# Editing a nanobody against an Embleya DUF4240 protein

The target is a DUF4240 domain-containing protein from Embleya: MPCVNPQSPPPPPDHLPDSFWERVEDVCRDPGGVDAALRALDPADLVRFHREFLDAVVELLDDPFTPYLPDSEDGAEDVAHWVVSRGRAYYRSLWASPETFPAWRPGLPGVHVGRIASIHHDLTGESLDWDWQD

The starting binder is a nanobody: QVKLEESGGGLVQAGRSLRLSCAASEHLSGVYYLGWFRQAPGKERESVAVIKVISGITSYADSVKGRFTISRDNAKKTLYLQMNSLKPEDTAVYYCAARYWFRREFDSWGQGTQVTVSS

The site combines a helical surface, where target L54 and V58 lie among acidic residues, with a C-terminal tail around W132. Numbering is sequential along each chain, not by an antibody scheme.

All structures and outcomes are computed rather than measured, with each effect judged by comparing the scores of predicted interfaces. Every edit is made to the best binder so far, called the parent.

1. What does K to H at position 52 do to a CDR2 salt bridge with target E59? The design ranks far lower, and the model cannot place it reliably. Histidine is shorter than lysine and mostly neutral, so it probably cannot maintain the charge pair.

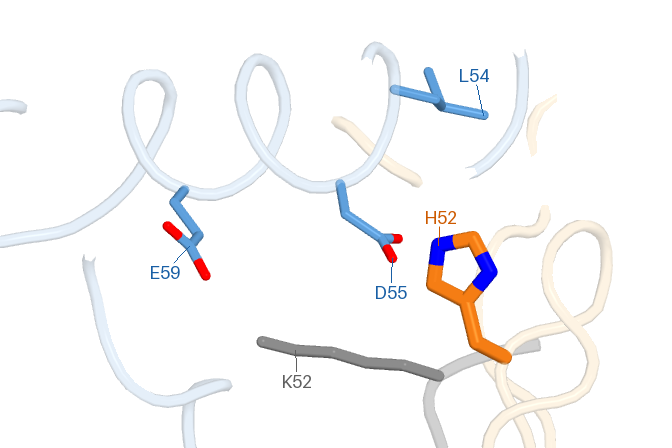
K52H near target L54, D55 and E59, with the old side chain gray, the new one orange and target residues blue. Only one of the repeated predictions is pictured each time, with dashes for its possible hydrogen bonds; the text goes by what most predictions agree on, which may be fewer bonds.

2. What about S to F at position 29, Y to S at 32 and I to V at 54? In CDR1, S29 has a backbone hydrogen bond to target D131, and Y32 meets D55 and V58. In CDR2, I54 touches target R51, L54 and W130. This is a far poorer predicted binder, with no dependable pose and no way to single out one edit.

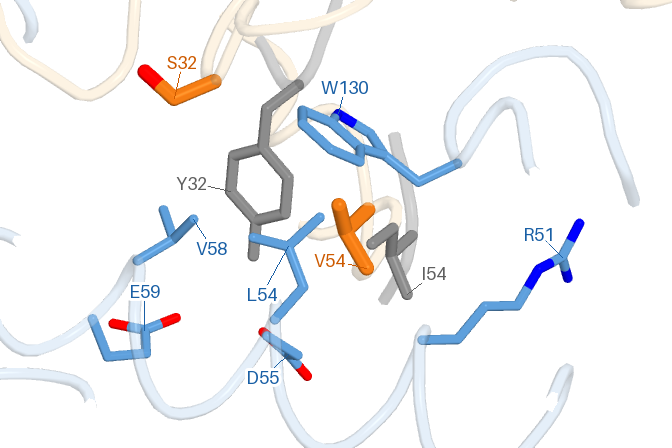
I54V and Y32S beside target R51, L54, D55, V58 and W130.

3. Does L to A at position 28 matter, given that this CDR1 leucine rests against target W132? The ranking is essentially unchanged, and the parent stays. Alanine only grazes target D131, suggesting that the leucine's bulk contributes little.

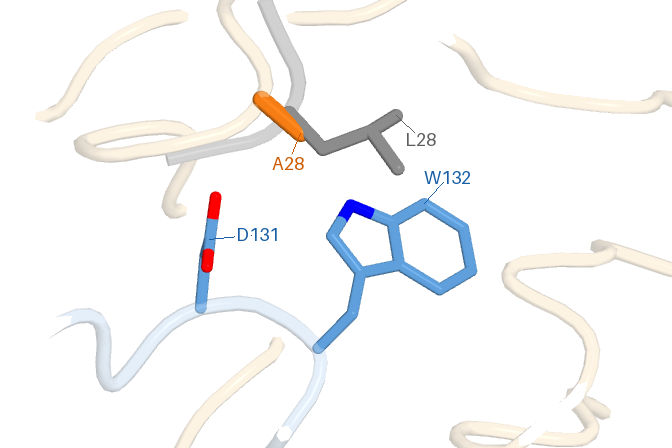
L28A beside target D131 and W132.

4. How does S to T at position 55 fare, where CDR2 just brushes target H15 and D55? It is inferior by the score, and its placement is uncertain. Such light contacts do not explain the loss.

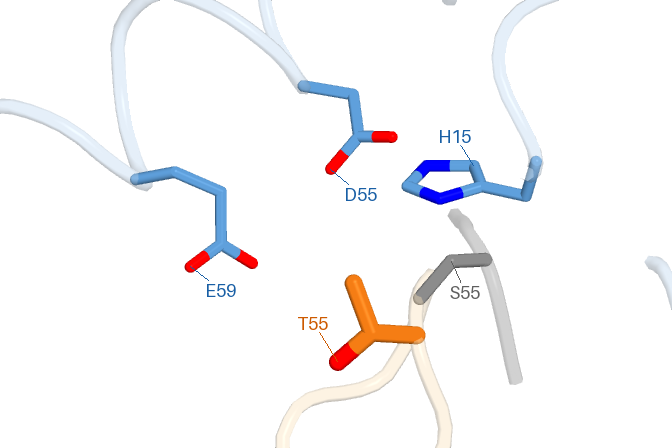
S55T near target H15, D55 and E59.

5. What happens when L to A at position 28 joins G to R at 30 and V to I at 53? In CDR1, L28 touches target W132 and G30 skims W130 and D131, while CDR2's V53 meets target W130. The design ranks higher and becomes the parent. In a shifted pose, A28 and I53 both contact target W132, with A28 adding a backbone hydrogen bond. R30 forms a salt bridge with target E77, a plausible benefit on this acidic surface, though the edits share the credit.

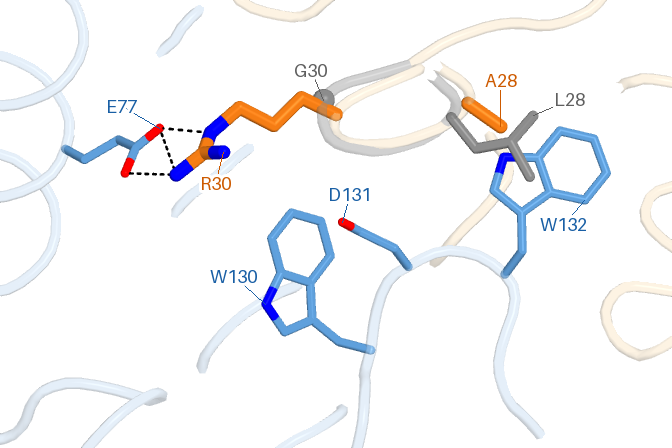
G30R and L28A near target E77, D131 and W132, with the old binder laid onto the new pose.

6. What follows from L to R at position 34, S to V at 55 and I to F at 57? CDR1's L34 lies against target W132; in CDR2, S55 brushes target H15 and D55, and I57 contacts H15. The modelled interaction gets much weaker. The new residues touch target W132, D55 and H15 respectively, but the pose moves. Burying a charge or adding bulk could be responsible.

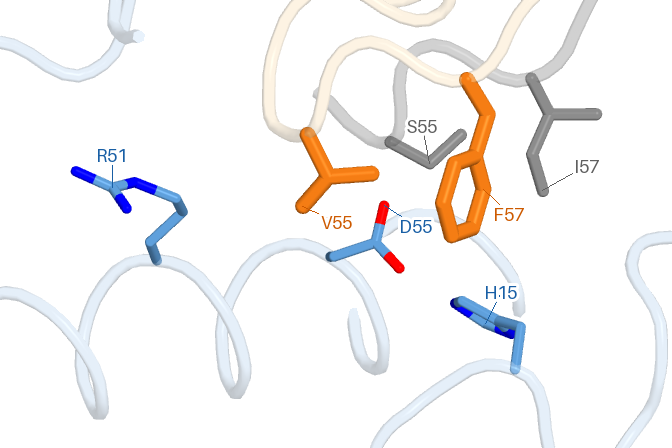
S55V and I57F near target H15, R51 and D55.

7. How about K to T at position 52, I to T at 53 and R to Q at 104? The CDR2 pair supplies a salt bridge to target E59 and packing against W132, while CDR3's R104 touches target T66. The result is far inferior by the score and has no reliable pose. Removing positive charge opposite an acidic site is a likely contributor.

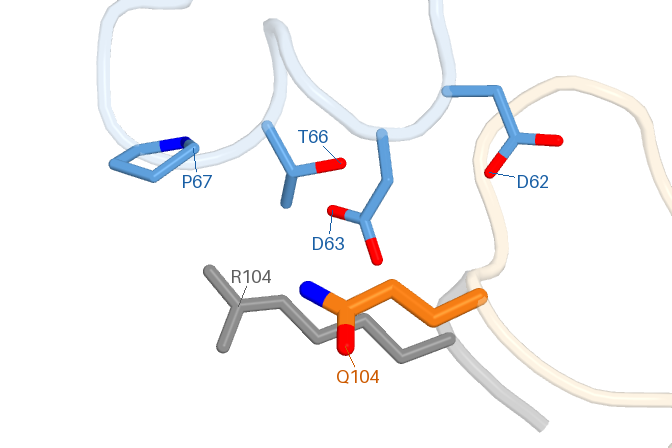
R104Q near target D62, D63, T66 and P67.

8. What is the effect of S to D at position 29, R to S at 30 and R to S at 99? S29 skims target D131, while R30 and CDR3's R99 pair with target E77 and D62. The combination is expected to reduce affinity sharply, and the model finds no convincing placement. Losing salt bridges while adding an acid probably spoils the charge match.

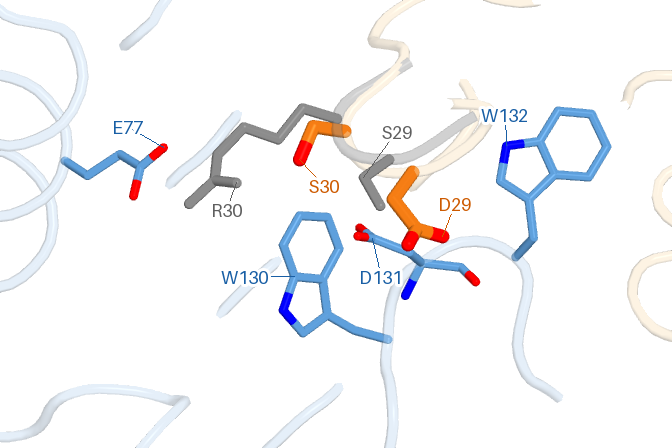
R30S and S29D near target E77, D131 and W132, with the variant laid onto the parent's pose.

9. What does Y to S at position 32 do alone? This CDR1 tyrosine now lies against target V58 and D62 and hydrogen-bonds to E59. The design is a better predicted binder, and the edit is carried forward. Serine hardly reaches target V58, but framework N74 gains contact with target Q133 and D134, and CDR3's F102 with target L69. The smaller residue may let other parts of the binder settle closer.

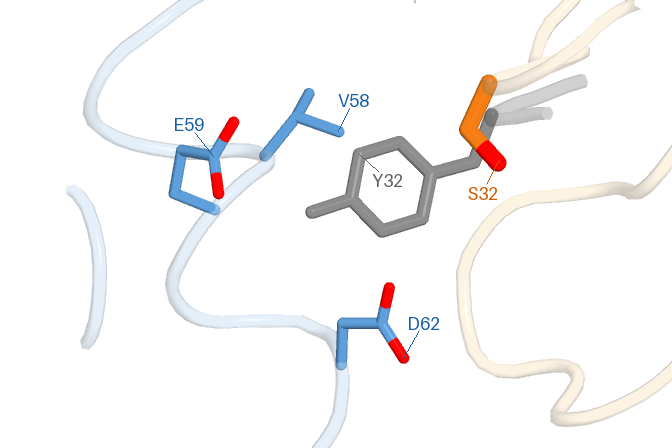
Y32S beside target V58, E59 and D62.

10. Where do Y to F at position 33, S to A at 59 and R to K at 99 lead? CDR1's Y33 hydrogen-bonds to target D62, R99 pairs with the same acid, and CDR2's S59 has no lasting contact. The design ranks lower. K99 keeps the salt bridge, but F33 meets target P9 in an altered pose. The missing tyrosine hydroxyl is a plausible cause, though it is not tested alone.

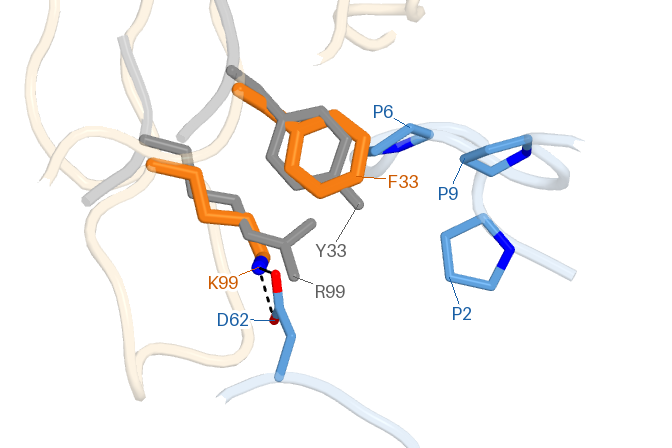
Y33F and R99K with target P2, P6, P9 and D62.

11. What comes of F to W at position 102? This CDR3 ring nestles among target L61, L69, E73, A76 and E77, and its backbone hydrogen-bonds to that of L61. The modelled interaction gets far weaker. Tryptophan keeps the backbone bond but loses target L69 and A76 as the binder moves, suggesting that it is too large for the hollow.

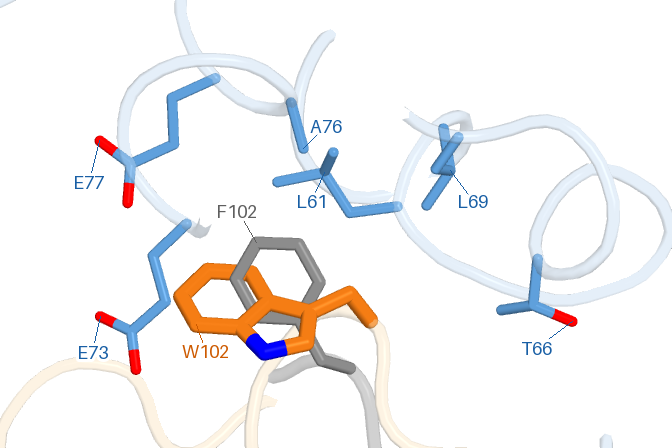
F102W among target L61, L69, E73, A76 and E77.

12. How does I to F at position 54 compare, where CDR2 now sits against target L54, D55 and V58? It ranks far below the parent. Phenylalanine keeps those neighbors and adds target W130, but the pose changes and hydrogen bonds from R30 to target D131 and from N74 to target Q133 disappear. The ring may push the binder out of register with the tail.

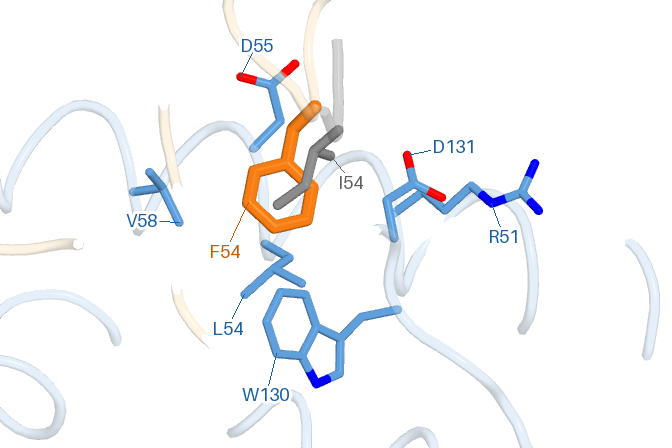
I54F among target L54, D55, V58 and W130.

13. What about R to H at position 30, whose arginine now pairs with target E73 and E77 and has a backbone hydrogen bond to D131? The edit is expected to reduce affinity. Histidine retains the backbone bond but neither salt bridge, which points to the value of a long, positive side chain here.

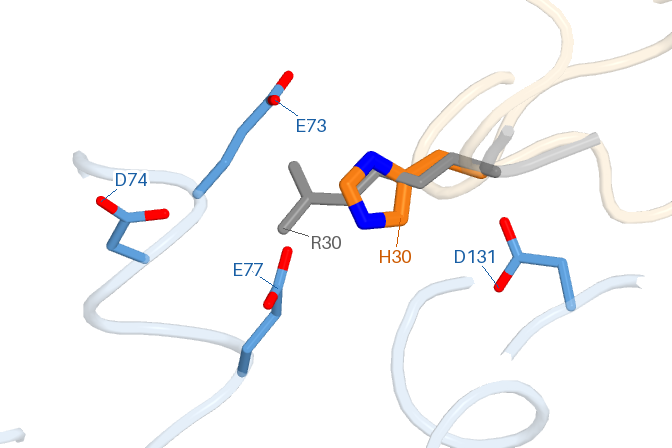
R30H near target E73, D74, E77 and D131.

14. What does W to Y at position 101 change, where CDR3 covers target L54, V58, L61 and E77? The design is a much poorer predicted binder. Tyrosine holds only target V58 and L61, and the binder shifts. Tryptophan's broader ring is probably needed to span this largely hydrophobic patch.

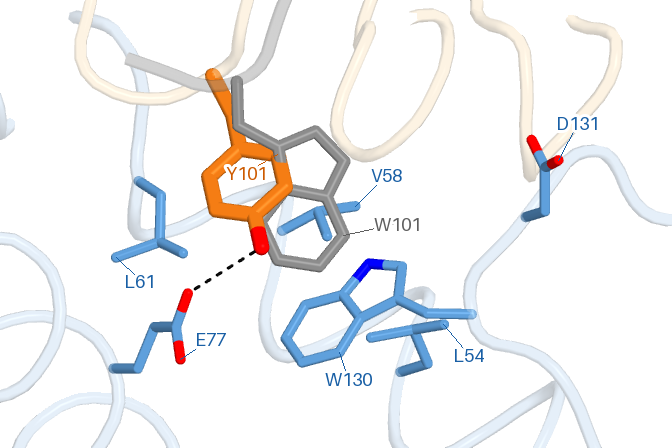
W101Y among target L54, V58, L61 and E77.

15. Does V to G at position 31 make a difference, when this CDR1 valine only grazes target D131 and W132? The design ranks far lower, with no trustworthy pose. The contacts do not account for this, although glycine might make the loop too flexible.

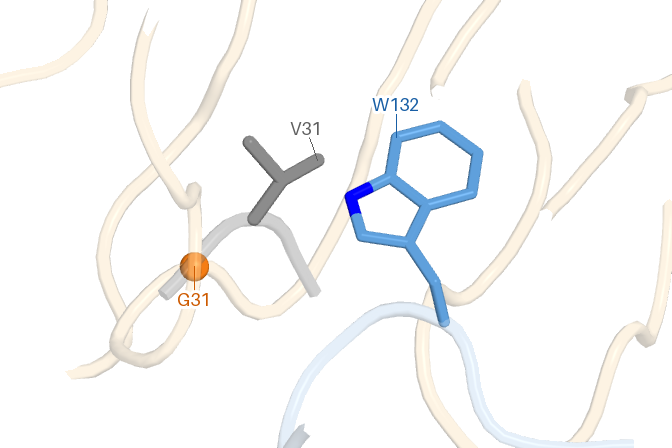
V31G beside target W132.

16. What if W to Y at position 101 comes with A to I at 28 and I to V at 53? W101 covers the patch around target L61, while A28 and I53 hold target W132. The design is far inferior by the score. In the shifted pose, Y101 hydrogen-bonds to target E77 but misses L54 and V58. V53 still touches target W132, whereas I28 trades it for target D131. The new bond apparently cannot offset the losses.

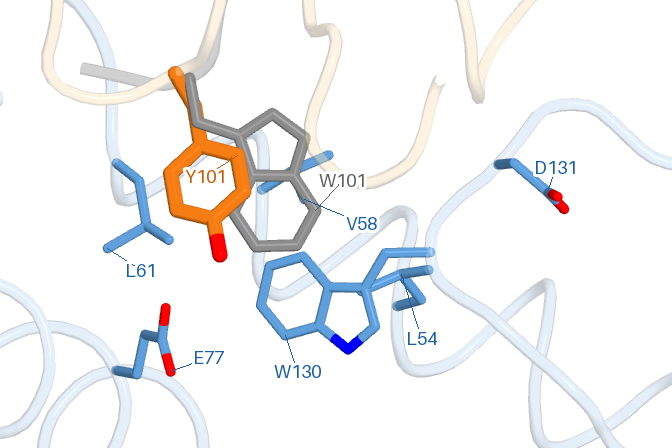
W101Y with target L54, V58, L61, E77 and W130.

17. How does I to V at position 54 fare alone, given isoleucine's contacts with target L54, D55 and V58? The modelled interaction gets weaker. Valine keeps target L54 and D55 but no longer reaches V58. Since phenylalanine also ranks lower, isoleucine's intermediate size seems to fit best.

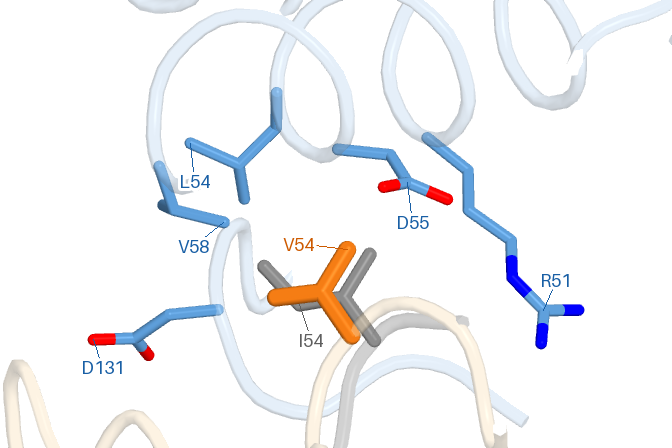
I54V beside target L54, D55 and V58.

The best overall is design 9, which carries L28A, G30R, Y32S and V53I: QVKLEESGGGLVQAGRSLRLSCAASEHASRVSYLGWFRQAPGKERESVAVIKIISGITSYADSVKGRFTISRDNAKKTLYLQMNSLKPEDTAVYYCAARYWFRREFDSWGQGTQVTVSS

It ranks far above the start, and its predicted interface is moderately confident.

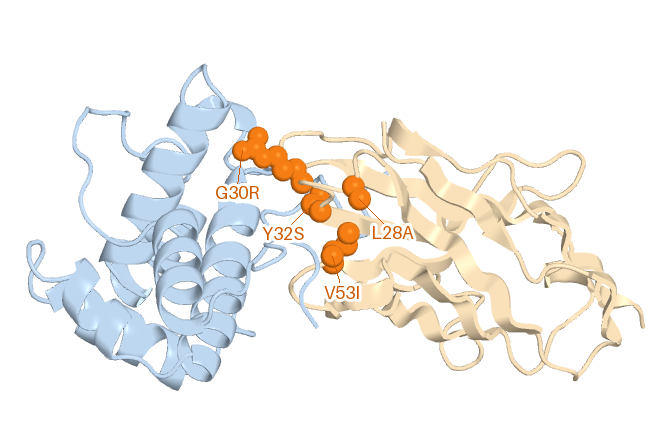
The final complex, with the target pale blue, the binder pale orange and the side chains that differ from the start as orange spheres.

The predictions favor a closely fitted hydrophobic center surrounded by positive charge. Binder I54, W101 and F102 cover the helical surface around target L54, V58 and L61, and size matters at each: a medium aliphatic chain at 54, a broad ring at 101 and a smaller ring at 102. Binder A28, L34, I53, N74 and K77 gather around W132 in the target's tail.

Around that center, the favored design pairs binder R30 with target E73 and E77, K52 with target E59, and both R99 and the Y33 hydroxyl with target D62. Serine is preferred to tyrosine at binder position 32, at least alongside the other retained edits. The predictions argue against removing those positive charges, resizing the central side chains, or putting glycine at 31 or a branched residue at 55.